# Redesigning an antibody against a gamma-butyrobetaine hydroxylase-like domain

The target is a gamma-butyrobetaine hydroxylase-like N-terminal domain-containing protein from Gemmatimonadota, possibly represented here by a single domain. The site spans short helices and loops, mixing charged side chains with hydrophobic patches.

Target sequence: MTESRIPKQIHRGERYIEITWDDDHKGRYSARELRLRCPCARCRDEMTGLPLLDPDTVPDDISPLKVSLVGSYAIRIDWNDGHSTGIYTYDFLHAICPCEECSKESGERGAGSRPLPS

Starting antibody Fv: VH: QVQLVQSGGGVVQPRRSLRLSCAASGFTRRLAAMHWVRQAPGKGLEWVAVINIFGDNTYYADSVKGRFTVSRDNSKNTLYLQMNSLRAEDTSVYYCARDRGAGGPGGPGADGLETWGQGTLVTVSS VL: QPVLTQPPSASGSPGQRVTISCSGSSSNSKILGVNWYQQLPGTAPKLLIYSNKRRPSGVPDRFSGSKSGTSASLAISGLQSEDEAVYYCAATDVSRKIPVVFGGGTKLTVL

The predicted pose of the binder on its target:
């Protein structure tokens, strides 16, 4: 992690959360991706970080019902599947920001899906 | 599109050391957990190590624990594997791989290895 | 002893459908998030299926994955000669705390 950022704005959508960071770039985080990456001890082994969550148990229509601030460093998300124990730090959210600029390469695009020239 | 370019392989004697590098081509700010996976000649895939997006949690296969160290430099988008006390059974093609997810904040990911390096051969022989 | 068991080989003719199984042992009651990889001769593995059944962008929909209990399957419909490869399943072994365990691989031959 090379930089810490804090959000200027957090917008809760039906299937996403969008964060505007203090450097003005925006990340739109898929609800399903965030739910699958819930950091709590029910979803990830505390010692190893290994996923304990079966992806099939997360509904395709998973939705964030509520976003709550946790101190000055994180958010908690209440999900429509009843799960509410994950604390997502701003450092984590910024490190995995899915925006086009964070995914963009000089002269190339995408993360891992582009065919190699042959 | 992120491409992973590996370097540092070669032929080395037993009990010696070797450092592998895996650099993301281009520029990307999105971090992911990173893995090392190896494949002995004519054999299947064997997971070796993982490091989380912050670089502060690492996990190793029992076969390499205590001898190998994974590290990353996020400012250079580069992953490293320091291999010490090498043995003949470490002979393999070593792949670096980028996890499609980041895992939890304190731990490594395991959500699918979406991008793989080209592989580098390490041969341990006298 | 392997956590994930695959048949060592499979075969099919062009245009046919082939399935490749991947089974966890009963002592490993928890396999989470099955992934499938294709390894063409002389190349790095490629992710075909993640999270049991999801396809990455660029993977044709003739590749599909499913999971039921401790068993998973990769199906390849409309088999093509370029599908000749080794296919690996992978999952997290929660009981042994191993992030990624690969099956032994299935060599698919296209006749």
């Amino acid at each position: 992690m090379t930089e810490s950022r804090i959000p200027k704005q957090i917008h809760r959508g039906e299937r996403y959360i969008e964060i505007t960071w203090d450097d003005d770039h925006k990340g739109r985080y898929s609800a399903r991706e965030l739910r699958l990456r819930c950091p709590c001890a029910r979803c990830r082994d505390e010692m190893t970080g290994l996923p304990l969550l079966d992806p099939d148990t997360v509904p395709d229509d998973i939705s964030p019902l509520k976003v709550s601030l946790v101190g000055s460093y994180a958010i908690r998300i209440d999900w429509n599947d009843g799960h509410s124990t994950g604390i997502y730090t701003y450092d984590f959210l910024h490190a995995i920001c899915p925006c086009e600029e964070c995914s963009k390469e000089s002269g190339e695009r995408g993360a891992g899906s582009r065919p190699l020239p042959s | 599109q992120v491409q992973l370019v590996q370097s540092g392989g070669g032929v080395v004697q037993p009990r010696r050391s070797l450092r592998l590098s895996c650099a993301a081509s281009g520029f990307t700010r999105r971090l992911a957990a990173m893995h090392w996976v190896r494949q002995a000649p004519g054999k299947g895939l064997e997971w070796v190590a993982v490091i989380n997006i912050f670089g502060d949690n690492t996990y190793y296969a029992d076969s390499v624990k205590g001898r190998f160290t994974v590290s990353r430099d996020n400012s250079k988008n580069t992953l490293y594997l320091q291999m010490n006390s090498l043995r003949a059974e470490d002979t393999s093609v070593y792949y670096c791989a980028r996890d499609r997810g980041a895992g939890g904040p304190g731990g490594p990911g395991a959500d699918g290895l979406e991008t793989w390096g080209q592989g580098t051969l390490v041969t341990v022989s006298s | 002893q392997p956590v994930l068991t695959q048949p060592p080989s499979a075969s099919g003719s062009p245009g046919q459908r082939v399935t490749i199984s991947c089974s966890g042992s009963s002592s490993n009651s928890k396999i989470l998030g099955v992934n499938w990889y294709q390894q063409l001769p002389g190349t790095a593995p490629k992710l075909l299926i993640y999270s049991n059944k999801r396809r990455p962008s660029g993977v044709p929909d003739r590749f599909s994955g499913s999971k039921s209990g401790t068993s998973a399957s990769l199906a390849i419909s409309g088999l093509q000669s370029e599908d000749e490869a080794v296919y690996y399943c992978a999952a997290t072994d929660v009981s042994r705390k191993i992030p990624v365990v690969f099956g032994g691989g299935t060599k698919l031959t296209v006749l």

H: and L: mark the antibody's heavy and light chains, and residues without a prefix belong to the target. Numbering runs sequentially along each chain. Every structure and binding outcome here is computed, not measured. Each design modifies the incumbent, the best design so far, and is compared with it.

## Design 1: H:G109I + L:L32G

Problem: H:G109 in CDR-H3 grazes R44, while L:L32 in CDR-L1 packs against L52 and D54. What happens when one gains bulk and the other loses it?

Solution: Predicted affinity falls sharply, and the start remains the incumbent. No reliable pose emerges. Lost leucine packing or a crowded CDR-H3 could be responsible.

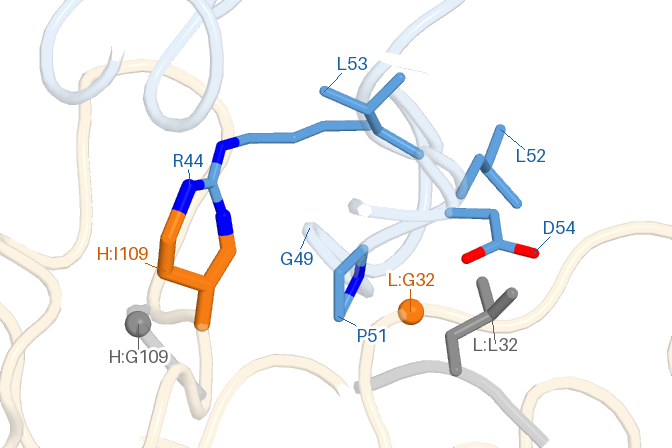
L:L32G and H:G109I near R44, L52 and D54, with old side chains gray, new ones orange and target residues blue. Dashes in these pictures mark polar contacts in a single prediction; the description keeps to bonds found in a majority of the models.

## Design 2: H:R29P + L:R54S

Problem: H:R29 in CDR-H1 packs against C102 and shares a backbone hydrogen bond with it. L:R54 in CDR-L2 forms a salt bridge with D60 but lies against the like-charged R32. How do proline and serine compare?

Solution: Predicted binding is weaker, so neither is kept. The pose is uncertain, but proline lacks an amide hydrogen and restricts the backbone, which may disturb the pairing with C102.

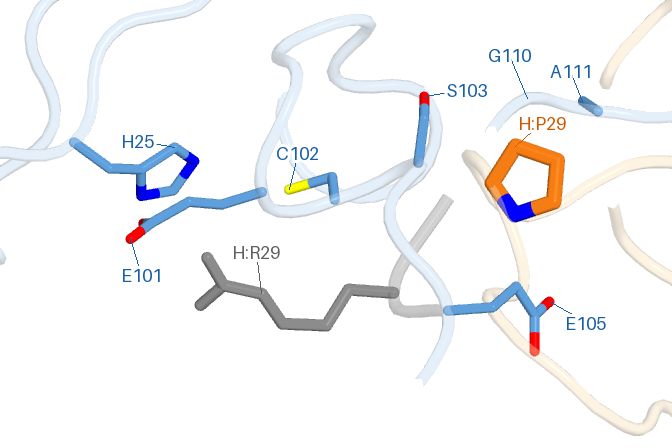
H:R29P laid onto the earlier pose, near E101, C102 and S103.

## Design 3: H:R100N + L:R54V

Problem: H:R100 in CDR-H3 forms a salt bridge with E33 and a backbone hydrogen bond to the like-charged R37. L:R54 sits between D60 and R32. What does removing both charges do?

Solution: Predicted affinity is about the same, and the incumbent stays. The pose shifts, H:N100 only brushes R37, and L:V54 has no lasting contact. Relief from repulsion may offset the lost salt bridges.

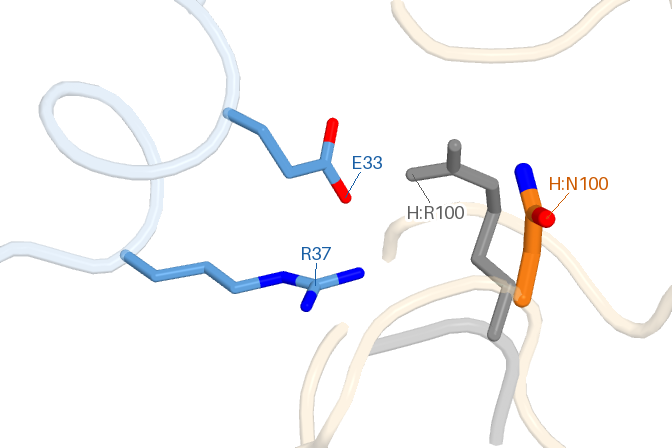
H:R100N beside E33 and R37.

## Design 4: H:G103N + H:P105Y

Problem: In CDR-H3, H:G103 skims R37, R44 and F92, and H:P105 packs against P39 and F92. What do larger residues bring?

Solution: Predicted binding hardly changes, and the pair is dropped. H:N103 packs against R44, while H:Y105 merely grazes T89, so the gain and loss may cancel.

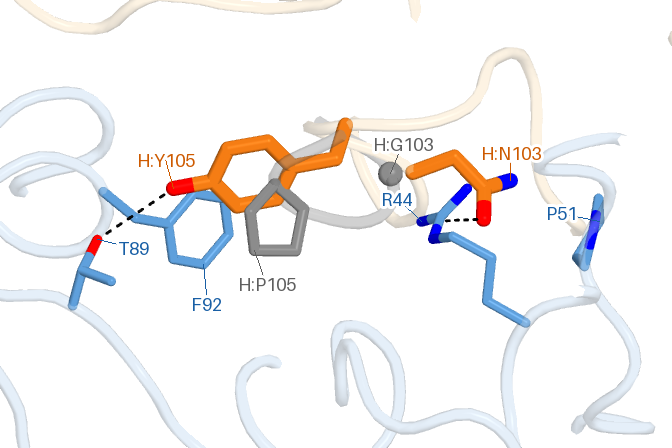
H:P105Y and H:G103N near R44, T89 and F92, with the old binder laid onto the new pose.

## Design 5: H:P105Y + L:S57Q

Problem: The replacement of H:P105, which rests on P39 and F92, now accompanies one at L:S57, a CDR-L2 residue without a stable contact. How does this pair fare?

Solution: Predicted affinity holds level, leaving the incumbent in place. H:Y105 packs against F92 alone, L:Q57 stays uninvolved, and H:T28 picks up S103. Tyrosine seems tolerated without adding anything.

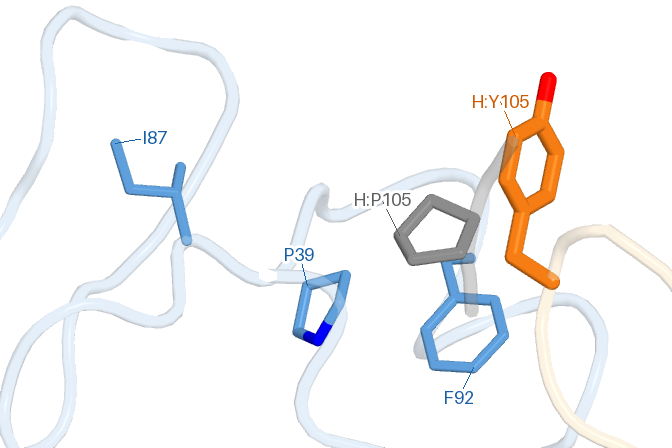
H:P105Y near P39, I87 and F92.

## Design 6: H:G103Q + L:R54Y

Problem: H:G103 lightly touches R37, R44 and F92, and L:R54 pairs with D60 beside R32. What do neutral hydrogen-bonding side chains do here?

Solution: The pair is expected to hurt and is discarded. H:Q103 hydrogen-bonds to R44, and L:Y54 to R32 and D60, but H:F54 loses its packing against F92. The new polar bonds may not repay that hydrophobic loss.

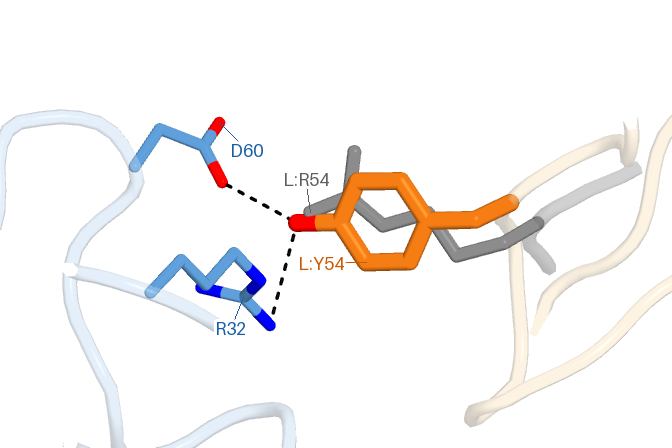
L:R54Y with R32 and D60.

## Design 7: H:Y59F + L:S51R

Problem: H:Y59 in CDR-H2 packs against T48 and hydrogen-bonds to its backbone. L:S51 in CDR-L2 rests on P55. What follows from removing a hydroxyl and adding a charge?

Solution: Predicted binding is essentially unchanged, so the incumbent stands. H:F59 keeps only the packing. L:R51 forms a salt bridge with E33 and packs against L36 and P55, but nearby R32 and R37 probably repel it. L:T92 loses P51.

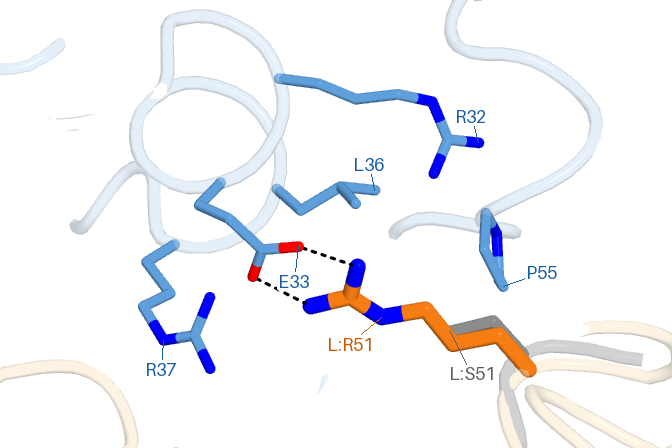
L:S51R among R32, E33, L36, R37 and P55.

## Design 8: H:T28V + H:G101Q

Problem: H:T28 in CDR-H1 hydrogen-bonds to the C102 backbone, and H:G101 in CDR-H3 grazes R37. How do valine and glutamine perform?

Solution: Predicted affinity stays much the same, and neither is retained. H:V28 only brushes C102, H:Q101 still just grazes R37, and L:T92 loses P51. The threonine's hydrogen bond appears dispensable.

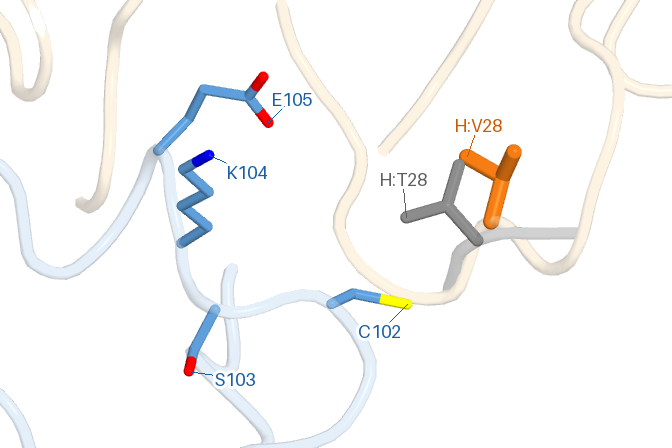
H:T28V near C102, S103 and K104.

## Design 9: H:A102G + H:G106Y

Problem: In CDR-H3, H:A102 packs against I96, while H:G106 has no persistent contact. What does redistributing the loop's bulk do?

Solution: Predicted affinity rises, making this the incumbent. H:G102 only skims R37 and I96, and H:Y106 skims P39, T48 and G49. Elsewhere, the H:G101 backbone hydrogen-bonds to R37, H:R30 bonds to the I96 backbone, and H:T28 packs against S103, although L:T92 loses P51. The loops may settle better, but neither replacement can be credited alone.

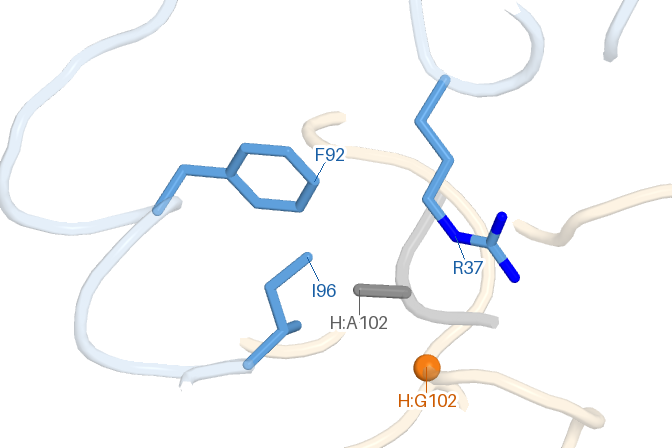
H:A102G near R37, F92 and I96.

## Design 10: H:G103Q + H:P105T

Problem: The H:G103 backbone now hydrogen-bonds to R37, and H:P105 packs against P39 and F92. How do polar replacements compare?

Solution: They are expected to reduce affinity and are dropped. H:Q103 bonds to R44 instead, and H:T105 scarcely reaches F92. H:L31 loses packing on A95, H:I53 loses F92, and H:P108 loses its backbone bond to R44. Both designs containing H:Q103 lose packing on F92, suggesting that it unsettles this patch.

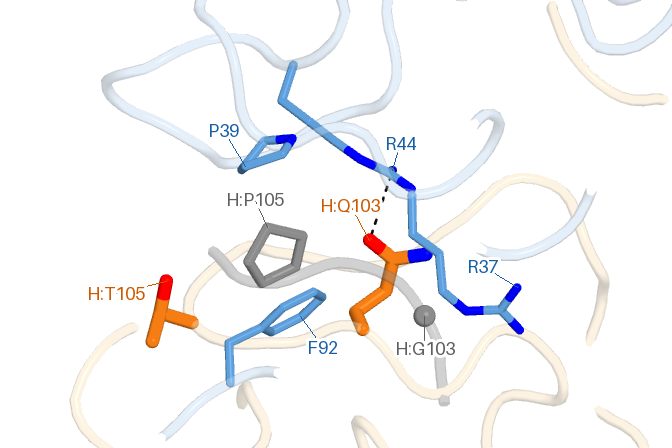
H:G103Q and H:P105T with R37, P39, R44 and F92.

## Design 11: H:P105Y + L:L32G

Problem: H:P105 rests on P39 and F92, and L:L32 on L52 and D54. What happens when tyrosine and glycine take over?

Solution: Predicted binding is weaker, and the incumbent stays. H:Y105 packs against D91 and F92, while L:G32 only brushes P51, L53 and P55. Contacts elsewhere shift both ways. Since H:P105Y appears in two neutral designs, losing the leucine is the likelier cause, consistent with design 1.

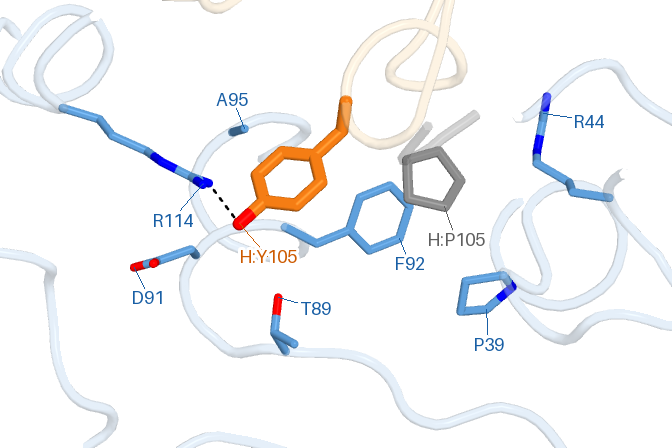
H:P105Y near P39, D91 and F92.

## Design 12: H:T28R + L:G33W

Problem: H:T28 hydrogen-bonds to the backbones of C102 and S103 and packs against S103. L:G33 in CDR-L1 grazes P55. What do much larger side chains do?

Solution: The pair is expected to enhance affinity and becomes the incumbent. H:R28 only skims M1, C102, S103 and K104. L:W33 packs against L36, P51 and P55 and hydrogen-bonds to the L53 backbone. H:P108 gains G49, L:N52 gains D54 and L:T92 regains P51, while L:K97 loses a salt bridge to D45. Tryptophan covering a hydrophobic patch is the plausible explanation, though it is never tested alone.

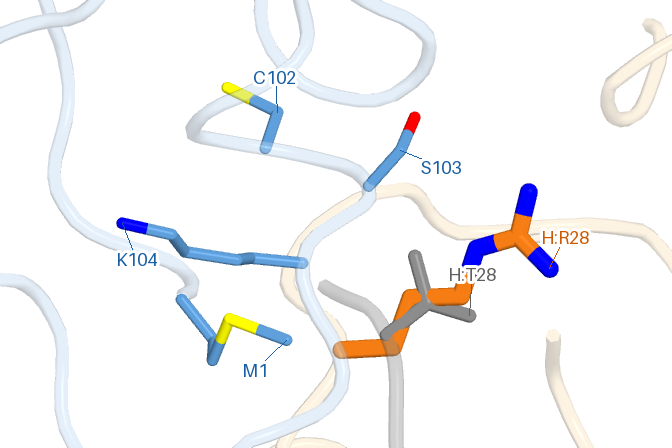
H:T28R near M1, C102, S103 and K104.

## Design 13: H:L31P + H:P105Y

Problem: H:L31 in CDR-H1 packs against A95 and shares a backbone hydrogen bond with it, and H:P105 packs against F92. What results from adding one proline and removing another?

Solution: Predicted affinity falls steeply, so the pair is discarded. In a shifted pose, H:P31 lies against E105 and H:Y105 grazes R114. Despite some new contacts, H:R29, H:R30 and H:I53 lose packing on C102, C97 and F92, respectively. Proline probably disrupts the backbone pairing with A95.

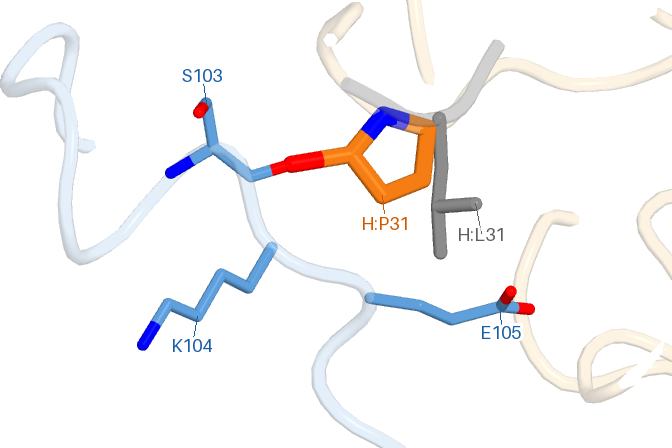
H:L31P near S103, K104 and E105, with the old binder laid onto the new pose.

## Design 14: H:F54L + L:D93F

Problem: H:F54 in CDR-H2 packs against D91, F92 and A95, while L:D93 in CDR-L3 brushes L50. How does trading one aromatic ring for another elsewhere fare?

Solution: Predicted binding weakens, and the incumbent remains. H:L54 packs only against M1, and L:F93 finds no stable partner. H:R30 loses its backbone bond to C102, and H:L31 and H:P108 lose packing. Leucine probably cannot cover the helix as the flat ring does.

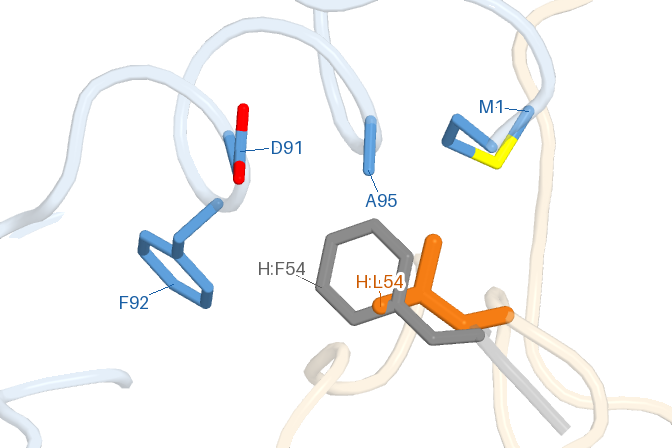
H:F54L with M1, D91, F92 and A95.

## Design 15: H:F27M + H:I53E

Problem: H:F27 in CDR-H1 grazes K104 and E105, and H:I53 in CDR-H2 packs against F92. What do methionine and glutamate change?

Solution: The pair is expected to hurt greatly and is not kept. The pose moves, H:M27 has no lasting contact, and H:E53 hydrogen-bonds to S113 instead of touching F92. H:R29 loses packing on C102, and H:R30 trades its C102 bond for others. Burying a charge against F92 is probably costly, though losing H:F27 could also reshape CDR-H1.

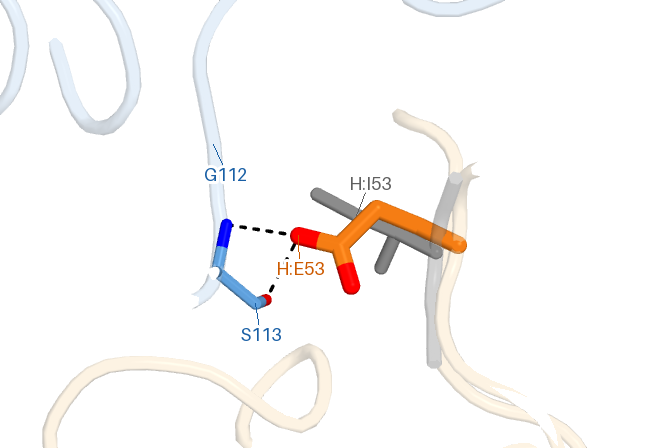
H:I53E near G112 and S113, with the old binder laid onto the new pose.

## Design 16: H:R30L + L:D93I

Problem: H:R30 in CDR-H1 packs against I96 and C97 and shares a backbone hydrogen bond with C102. L:D93 brushes L50. How do hydrophobic replacements compare?

Solution: Predicted affinity falls, leaving the incumbent unchanged. The pose shifts, and neither new residue holds a contact. H:R29 moves its packing from C102 to E105, H:L31 loses its bond to A95, and H:I53 leaves F92. Arginine's reach may anchor CDR-H1, but both designs that replace L:D93 are predicted weaker, so it may matter too.

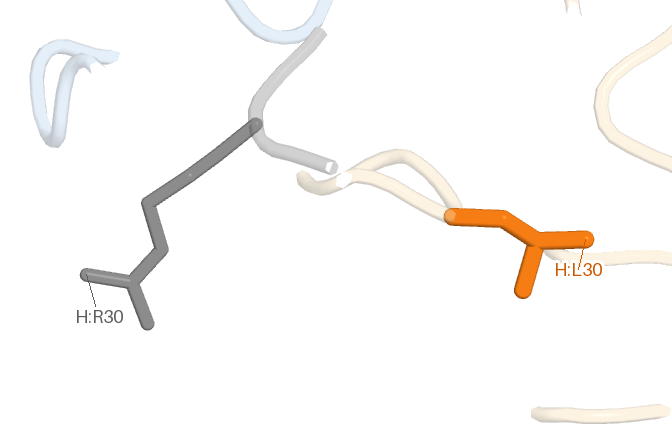
H:R30L with the old binder laid onto the new pose and no target residue close enough to draw.

## Design 17: H:D111S + L:K53V

Problem: H:D111 in CDR-H3 forms a salt bridge with R37 while close to the like-charged E33. L:K53 in CDR-L2 grazes D56. What does neutralizing both do?

Solution: Predicted binding is much weaker, and the incumbent stays. Neither new residue keeps a contact, and L:N52 loses its hydrogen bond to D54. The lost R37 salt bridge is a likely cause, perhaps alongside lost attraction to the acidic stretch around D56.

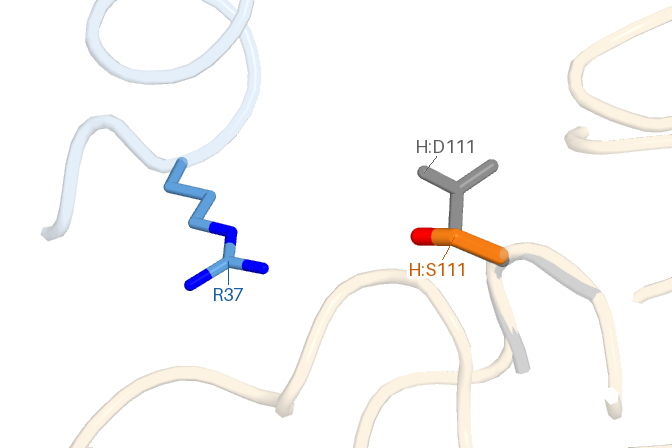
H:D111S beside R37.

## The final design

Design 12 is the best overall, carrying H:T28R + H:A102G + H:G106Y + L:G33W. Its predicted binding is much stronger than the start's, with moderate confidence in the modelled interface.

Final sequence: VH: QVQLVQSGGGVVQPRRSLRLSCAASGFRRRLAAMHWVRQAPGKGLEWVAVINIFGDNTYYADSVKGRFTVSRDNSKNTLYLQMNSLRAEDTSVYYCARDRGGGGPYGPGADGLETWGQGTLVTVSS VL: QPVLTQPPSASGSPGQRVTISCSGSSSNSKILWVNWYQQLPGTAPKLLIYSNKRRPSGVPDRFSGSKSGTSASLAISGLQSEDEAVYYCAATDVSRKIPVVFGGGTKLTVL

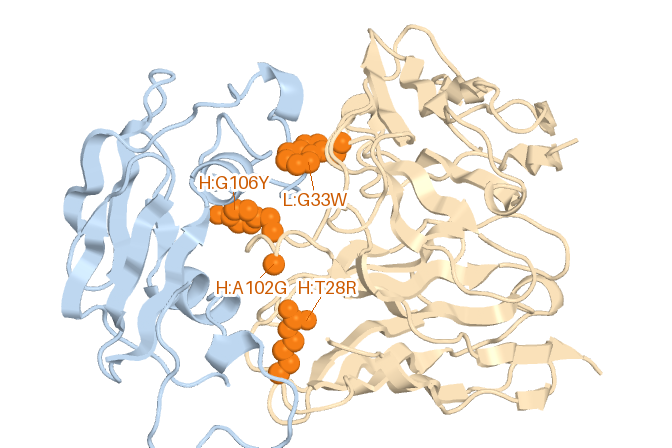
The final complex, with the target pale blue, the binder pale orange and side chains that differ from the start as orange spheres.

## What this target wants

The predictions favor hydrophobic cover on two patches. Around F92 and A95, that means aliphatic H:I53 and H:L31 with aromatic H:F54. Around L36 and P51 to P55, it means bulky L:W33 beside L:L32.

They also favor a CDR-H1 that pairs its backbone with A95 and C102, with long H:R30 lying across I96 and C97. In CDR-H3, they favor small H:G102 together with H:Y106 against P39, and acidic H:D111 facing R37. L:N52 and L:K67 supply polar and positive partners for the acidic stretch at D54 and D56.

The predictions disfavor proline at H:29 or H:31, charge against F92, glycine at L:32 and glutamine at H:103, although each appears only in paired replacements. Salt bridges from arginines that sit near R32 or R37 seem to offer little net gain.